# Side-chain substitutions in a nanobody against a DUF6968 protein

The target was a DUF6968 domain-containing protein from Xanthomonadaceae.

Target sequence: MTERIAERSLQYAVRGGGQRKDLVIRIFSPFIVPVGSVNFEVDGVVAGCRWELEGLPEKVSDTTYGADSVQALQLAANIDGVLAALRDKYDFYFRSGEPYFED

Starting nanobody, numbered sequentially along the chain: QVQLQESGGGLEQAGDSLRLSCAASGLTSSNFTMGWFRQAPGKEREFVAYIRWYDDFKYYTNSVKGRFTISRDNAKNTVYLQMNSLKPEDTAVYYCARSDVLNSLTLEALYSYWGQGTQVTVSS

The two are predicted to dock like this:
């Protein structure tokens, strides 16, 4: 039902000088949440938007929820925020080799 | 600097209620998510509930839905976990955590700030 709608290819290394490895970020099409199918408190319609990071040694994927499909997509697409939160474990790079974040 | 301090843990009997509190300091932004996680002996830490601060969106792991309620007090910068109908399976150390990303919902890896934890023990 959900399909991939966006993708970004990067590289990462385990912090402390590890080898660089491929990382792929994917965002999937937003969907309307069926009543009773989710674990949240709402009085109305909610939308979800799934995203994932593939290539890390741990699974990093989740569904982001919003009041409608636009908000769910907008929030899920904050991949820079997700990567920034993981910087205590990993360093991220563009495929060109340049650091993804400027310090 | 963000600092988180849990309180309210203790020993309860099955069917009882308990309220955990997490006082947050060092922050003025509303662009964050607060979460509760728990770790039972010999198990991995697991997600319990989160609240997205700017819009009050709340989400619960399946095993606590209907029994636990996450809430907040903006004036006190405090998040609560009201735990009703406690079961022995709820026995764990409960951790308060904060993530600065709004799309980090259930993944502990995306939570950057952690409290020290408070023990909850439920006897049958």
């Amino acid at each position: 039902m959900t399909e991939r709608i966006a993708e970004r290819s990067l590289q990462y290394a385990v912090r402390g000088g590890g080898q660089r490895k491929d990382l792929v970020i994917r965002i999937f099409s937003p969907f309307i949440v069926p009543v009773g199918s989710v674990n949240f408190e709402v009085d109305g319609v909610v939308a979800g938007c799934r995203w994932e990071l593939e290539g890390l040694p741990e699974k990093v994927s989740d569904t982001t929820y919003g009041a409608d499909s636009v908000q769910a997509l907008q929030l899920a697409a904050n991949i820079d925020g997700v990567l920034a939160a993981l910087r205590d474990k990993y360093d991220f790079y563009f495929r060109s080799g340049e650091p993804y974040f400027e310090d | 600097q963000v600092q988180l301090q849990e309180s309210g843990g203790g020993l309860e009997q099955a069917g009882d209620s308990l309220r955990l509190s997490c006082a947050a300091s060092g922050l003025t932004s509303s662009n964050f998510t607060m979460g509760w996680f728990r770790q039972a002996p010999g198990k991995e830490r697991e997600f319990v509930a989160y609240i997205r601060w700017y819009d009050d969106f709340k989400y619960y792991t399946n095993s606590v839905k209907g029994r636990f309620t996450i809430s907040r007090d903006n004036a006190k910068n405090t998040v609560y976990l009201q735990m009703n109908s406690l079961k022995p399976e709820d026995t764990a150390v409960y951790y308060c955590a904060r993530s600065d990303v709004l799309n980090s919902l259930t993944l502990e890896a995306l939570y950057s700030y952690w409290g020290q934890g408070t023990q909850v023990t439920v006897s049958s």

All structures and outcomes here were computed from predicted models of the binding interface rather than measured.

## 1. Y54I, V101T, N103D

Together, Y54I, V101T and N103D were predicted to be damaging. Binder N103 had hydrogen-bonded to the target backbone at L75, A76 and N78, whereas aspartate only rested against target V82. Aspartate lacks the amide NH2 that can donate to backbone carbonyls, a plausible cause. However, binder I54 also lost tyrosine's bond to target Q71, and binder T101 no longer reached target V82.

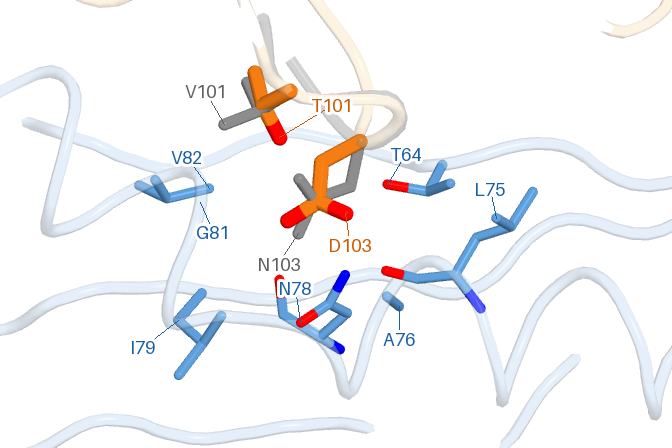
N103D and V101T near target L75, A76 and V82, with old side chains gray, new ones orange and target residues blue. Dashes in these pictures mark polar contacts in a single prediction; a bond that most other predictions lack is treated as absent in the text.

## 2. Y59M, L110V, S112R

The combination of Y59M, L110V and S112R was predicted to be tolerated, without displacing the starting design. Methionine preserved tyrosine's packing against target F40 and Y65, suggesting that a long nonpolar chain could stand in for the ring. The shorter valine kept target A85 but lost V82 and L86, and the arginine found no steady partner.

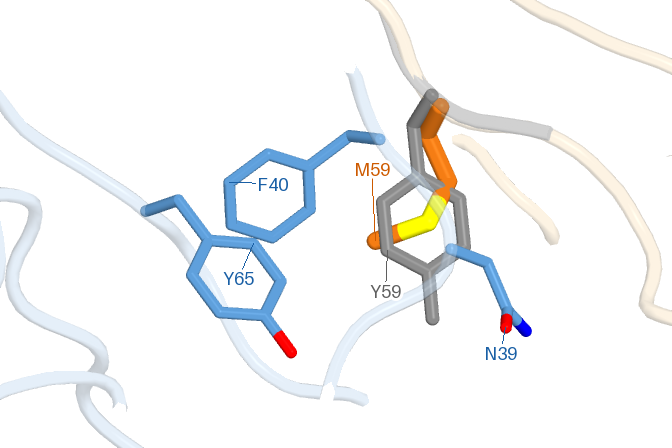
Y59M beside target N39, F40 and Y65.

## 3. Y59W, N103H, L110F

Introducing Y59W, N103H and L110F was predicted to be severely damaging. The nanobody could not be placed reliably on the target, so there were no new contacts to interpret. Each substitution enlarged a side chain already in the interface, making crowding a possible cause.

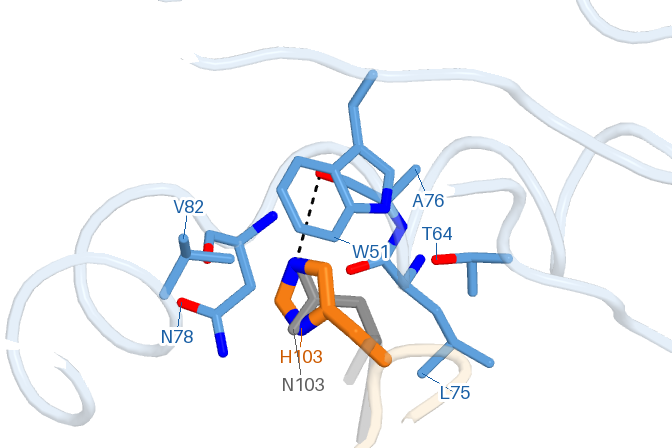
N103H among target W51, T64, L75 and N78.

## 4. Y54Q, F57T, Y59G, N103P

Y54Q, F57T, Y59G and N103P made a variant predicted to be damaging. Removing the aromatic side chains from CDR2 cost their contacts with target Q71 and Y65. Proline still fitted against target W51, A76, N78 and V82, but could not reproduce asparagine's side-chain hydrogen bonds. Either loss may have mattered.

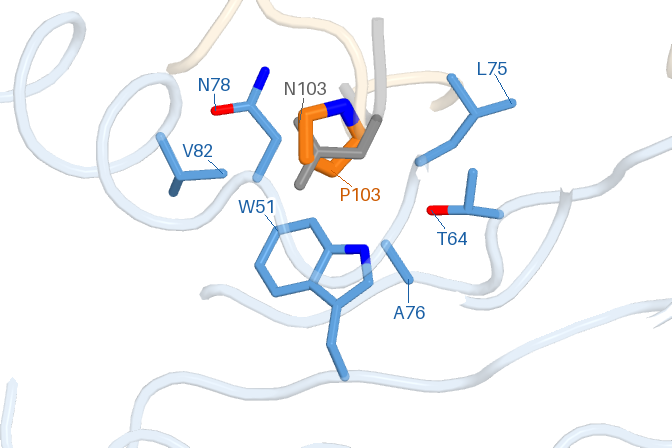
N103P with target W51, A76, N78 and V82.

## 5. L105I

On its own, L105I was predicted to be advantageous, and this variant became the incumbent. Isoleucine retained the backbone hydrogen bond to target D62 and added packing against Y65 on the same strand. Nearby, binder S104 gained a bond to target D62 and binder L107 reached target W51, although binder T106 lost its side-chain bond to D62. A small, favorable resettling of CDR3 may explain the gain.

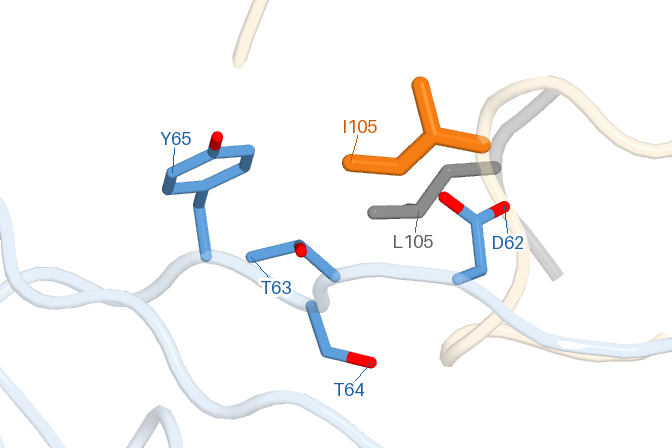
L105I alongside target D62 through Y65.

## 6. D56G, K58T, L107V

The prediction for D56G, K58T and L107V was advantageous, and all three were carried forward. Valine kept target V60 and D62 while releasing W51 and S61, and binder T106 recovered its bond to D62. Threonine gave up lysine's salt bridge with target E41, and binder position 56 had no steady contact either way. The compact valine may have suited the strand better, but its contribution was not isolated.

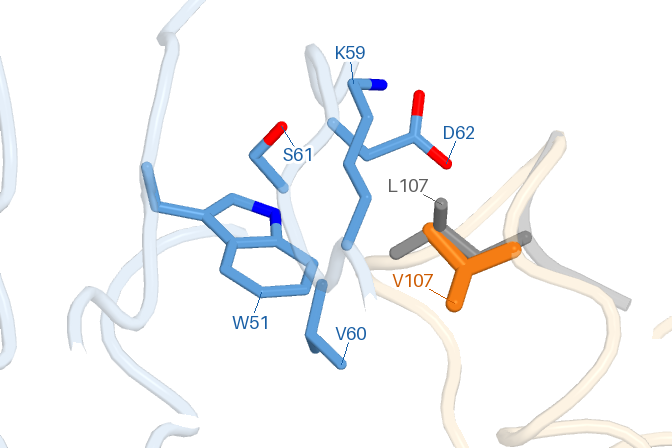
L107V near target W51, V60, S61 and D62.

## 7. Y54N, Y59W, N103Y

Against the new incumbent, Y54N, Y59W and N103Y were predicted to be highly damaging. Binder Y103 lay against target T64, L75 and V82, but lacked asparagine's bonds to the target backbone. Binder N54 lost the bond to target Q71, while binder W59 kept target Y65 and added V38. The extra bulk apparently did not compensate for the missing hydrogen bonds.

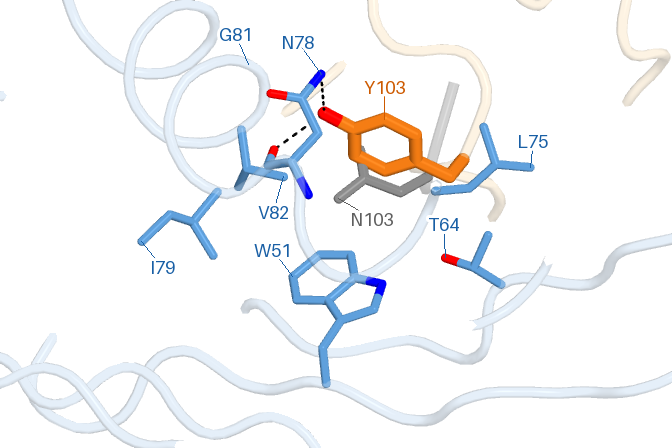
N103Y among target T64, L75 and V82.

## 8. F57I, V101I, V107I

Installing isoleucines through F57I, V101I and V107I was predicted to be severely damaging. Binder position 57 exchanged target F40 and Y65 for G66, and binder I105 also lost Y65. Binder I101 kept valine's partners, while I107 shifted from target D62 to S61. Poorer coverage of the target's aromatic rings was a plausible cause.

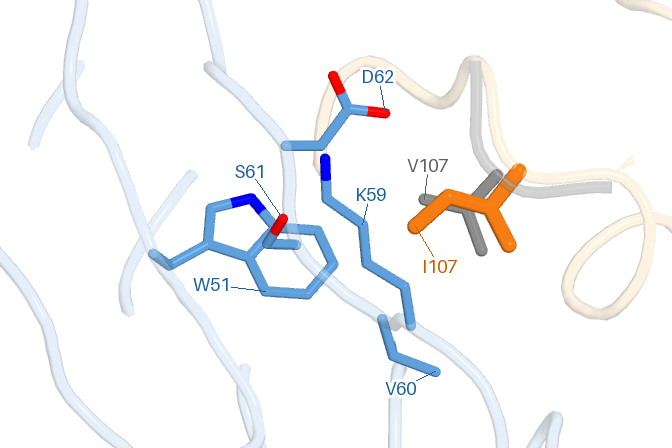
V107I beside target V60, S61 and D62.

## 9. T58V, I105H, V107R

With T58V, I105H and V107R, the predicted effect was strongly damaging. Histidine lost the backbone bond to target D62 and the packing on Y65. Arginine only grazed target K59, S61 and D62, abandoning V60. Although binder V58 gained packing on target F40, the larger polar residues seemed to loosen CDR3 from the strand.

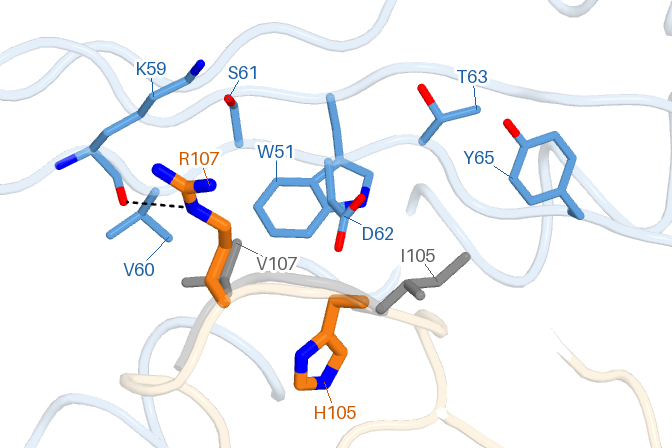
V107R and I105H along target K59, V60, D62 and Y65.

## 10. R52S, Y54H, S104Y, V107T

R52S, Y54H, S104Y and V107T were jointly predicted to be severely damaging. No dependable binding arrangement emerged. In the incumbent, binder R52, Y54 and S104 had hydrogen-bonded to target Y65, Q71 and D62, respectively, and binder V107 had packed on target V60 and D62. With all of these disturbed, no single substitution could be blamed.

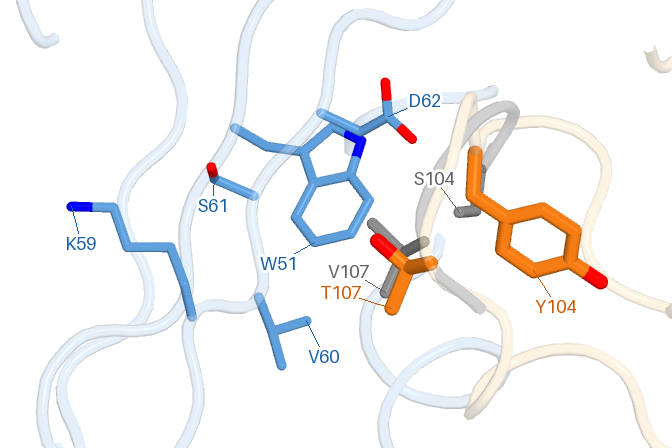
V107T and S104Y near target W51, V60 and D62.

## 11. Y54F, Y59F, L102R

The variant carrying Y54F, Y59F and L102R was predicted to be damaging. Binder F54 traded the bond to target Q71 for packing on L75, and binder F59 stayed on target Y65. Arginine lost leucine's nonpolar contact with target L75 and merely brushed N78. Next door, binder N103 rearranged its hydrogen bonds, so the disturbance may have spread along the loop.

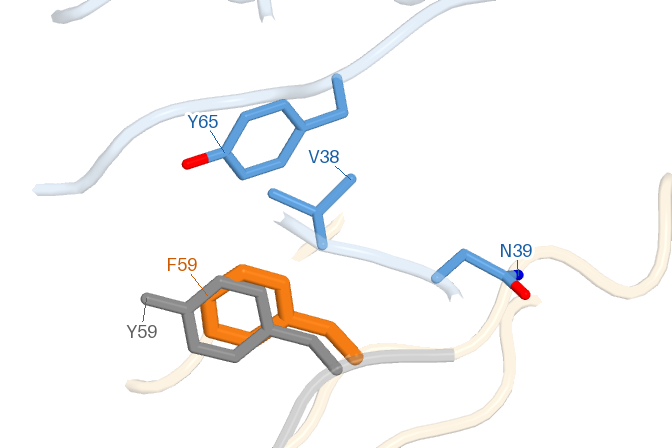
Y59F with target V38, N39 and Y65.

## 12. V101F, N103Y, V107R

Combining V101F, N103Y and V107R was predicted to be highly damaging. The modelled complex was too uncertain to assign contacts. Bulky side chains had replaced compact ones facing target G81, A76 and V60, so a poor steric fit was a reasonable guess.

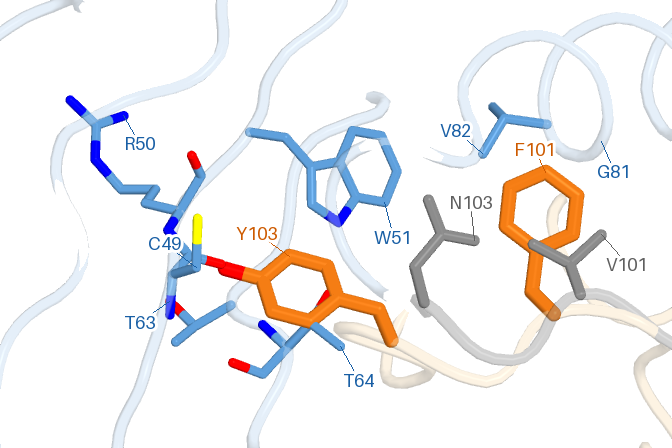
N103Y and V101F laid onto the earlier design's pose, near target W51, T64, G81 and V82.

## 13. Y59F

Y59F alone was predicted to be damaging. The ring still packed on target Y65, while elsewhere binder L102 lost target L75. The contacts did not clearly explain the result: the deleted hydroxyl had shown no steady hydrogen bond to the target, and methionine had been tolerated here in variant 2.

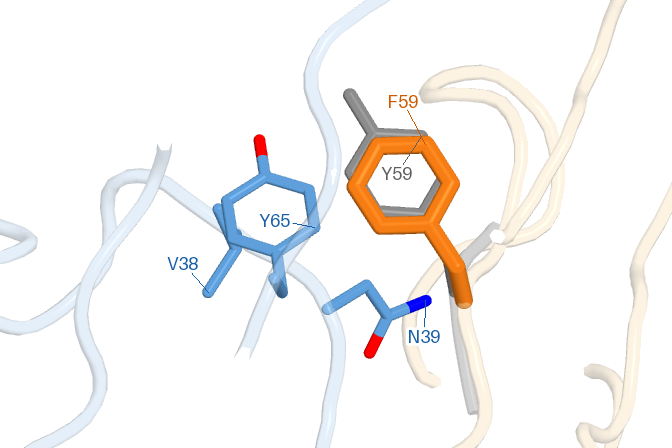
Y59F beside target V38, N39 and Y65.

## 14. T33G, S104N, A109I, S112K

Together, T33G, S104N, A109I and S112K were predicted to be advantageous, giving a new incumbent. Where alanine had only skimmed the surface, isoleucine packed against target E58, L86 and K89. Lysine replaced an unengaged serine, packing on target A85, bonding to its backbone and forming a salt bridge with D88.

These additions probably outweighed the losses, which included the bonds from binder S104 to target D62 and from binder Y54 to target Q71. Binder position 33 made no steady contact before or after, and none of the four substitutions was tried alone.

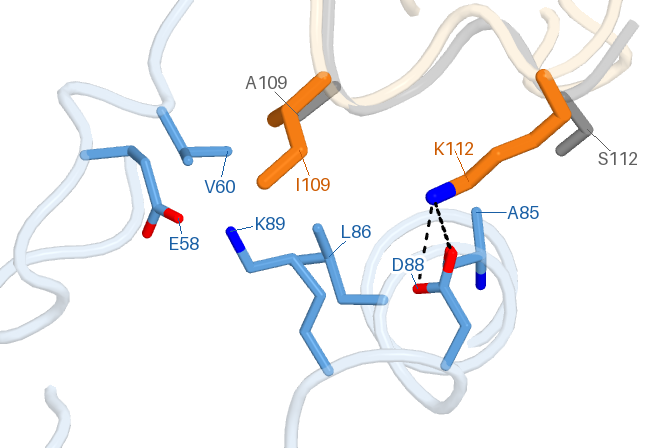
A109I and S112K with target E58, A85, L86, D88 and K89.

## 15. I109M

I109M was predicted to be tolerated, leaving the incumbent in place. Methionine retained target E58 and L86 but lost K89. This patch appeared to accept sizeable nonpolar side chains of different shapes.

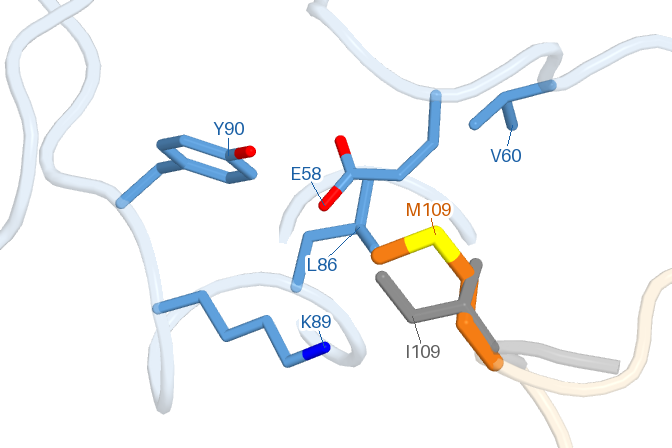
I109M near target E58, L86 and K89.

## 16. R52K, F57V, I105L, V107L

For R52K, F57V, I105L and V107L, the prediction was severely damaging. Lysine preserved the bond to the backbone of target Y65, and both leucines remained engaged, with binder L105 also packing on Y65. Valine, however, lost phenylalanine's contacts with target F40 and Y65. As in variant 8, this pointed toward binder position 57, although two earlier substitutions were also reversed.

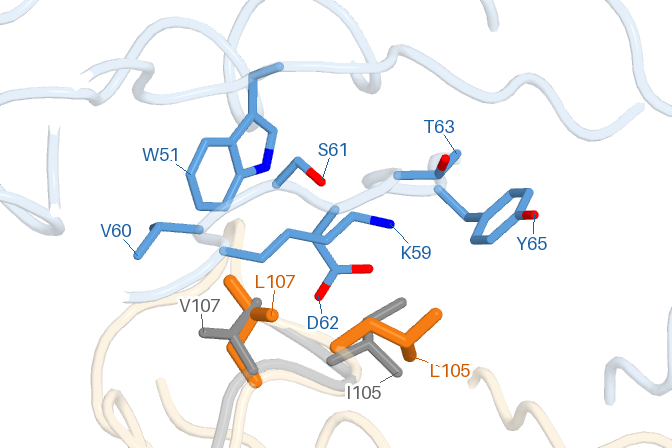
V107L and I105L along target W51, V60, D62 and Y65.

## 17. T58P

The single substitution T58P was predicted to be neutral and was not kept. In the incumbent, threonine hydrogen-bonded to the backbone of target N39, whereas proline made only glancing contact with target F40. That bond therefore seemed dispensable.

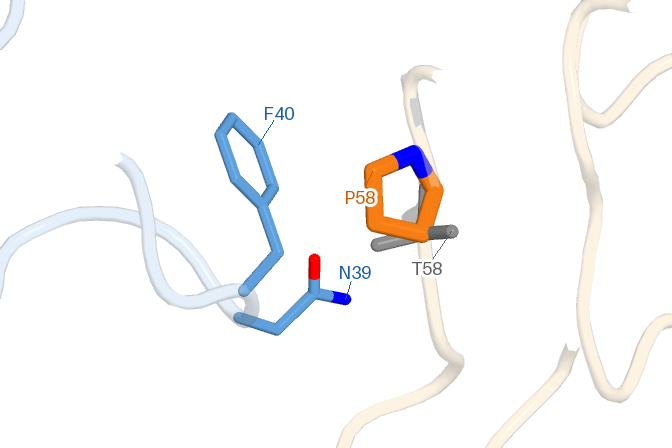
T58P beside target N39 and F40.

## 18. R52H, T58D, Y59V

R52H, T58D and Y59V were predicted to be damaging as a group. Histidine lost arginine's bond to the backbone of target Y65, perhaps for lack of reach. Aspartate packed against target N39 and made a backbone-to-backbone bond with it, while valine still touched target Y65. Either the lost bond or the smaller side chain at binder position 59 could have contributed.

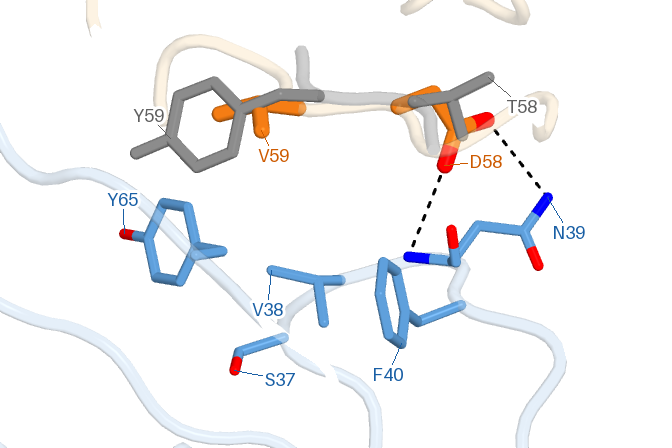
T58D and Y59V near target N39, F40 and Y65.

## The best design and what the predictions favored

Variant 14 was the best overall, with a predicted interface far better than the starting one. It carried T33G, D56G, K58T, S104N, L105I, L107V, A109I and S112K.

Final sequence: QVQLQESGGGLEQAGDSLRLSCAASGLTSSNFGMGWFRQAPGKEREFVAYIRWYDGFTYYTNSVKGRFTISRDNAKNTVYLQMNSLKPEDTAVYYCARSDVLNNITVEILYKYWGQGTQVTVSS

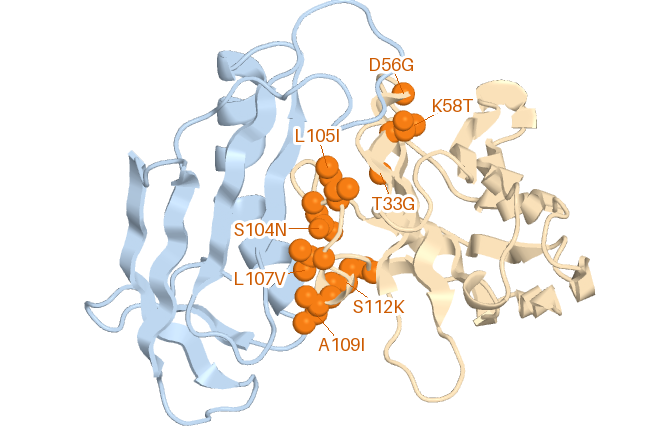
The whole final complex, with the target pale blue, the binder pale orange and side chains that differ from the start as orange spheres.

In CDR3, the predictions favored asparagine at binder position 103, a compact hydrogen-bond donor beside target A76 and N78. Every variant replacing it was damaging, though all carried other substitutions. Along the target strand around D62, they favored the branched nonpolar I105 and V107 of the binder, with T106 hydrogen-bonding between them. Binder V101 and L110 covered the target helix around V82. The best design extended that coverage with a sizeable nonpolar residue at 109 and a lysine at 112 facing target D88.

In CDR2, the predictions favored a long donor at 52 for the backbone of target Y65, phenylalanine at 57 against target F40 and Y65, and tyrosine over phenylalanine at 59. Binder position 58 was more permissive. Judging mostly from combined substitutions, the changes to avoid were bulk or negative charge at 103, arginine at 107, histidine at 105 and loss of the ring at 57.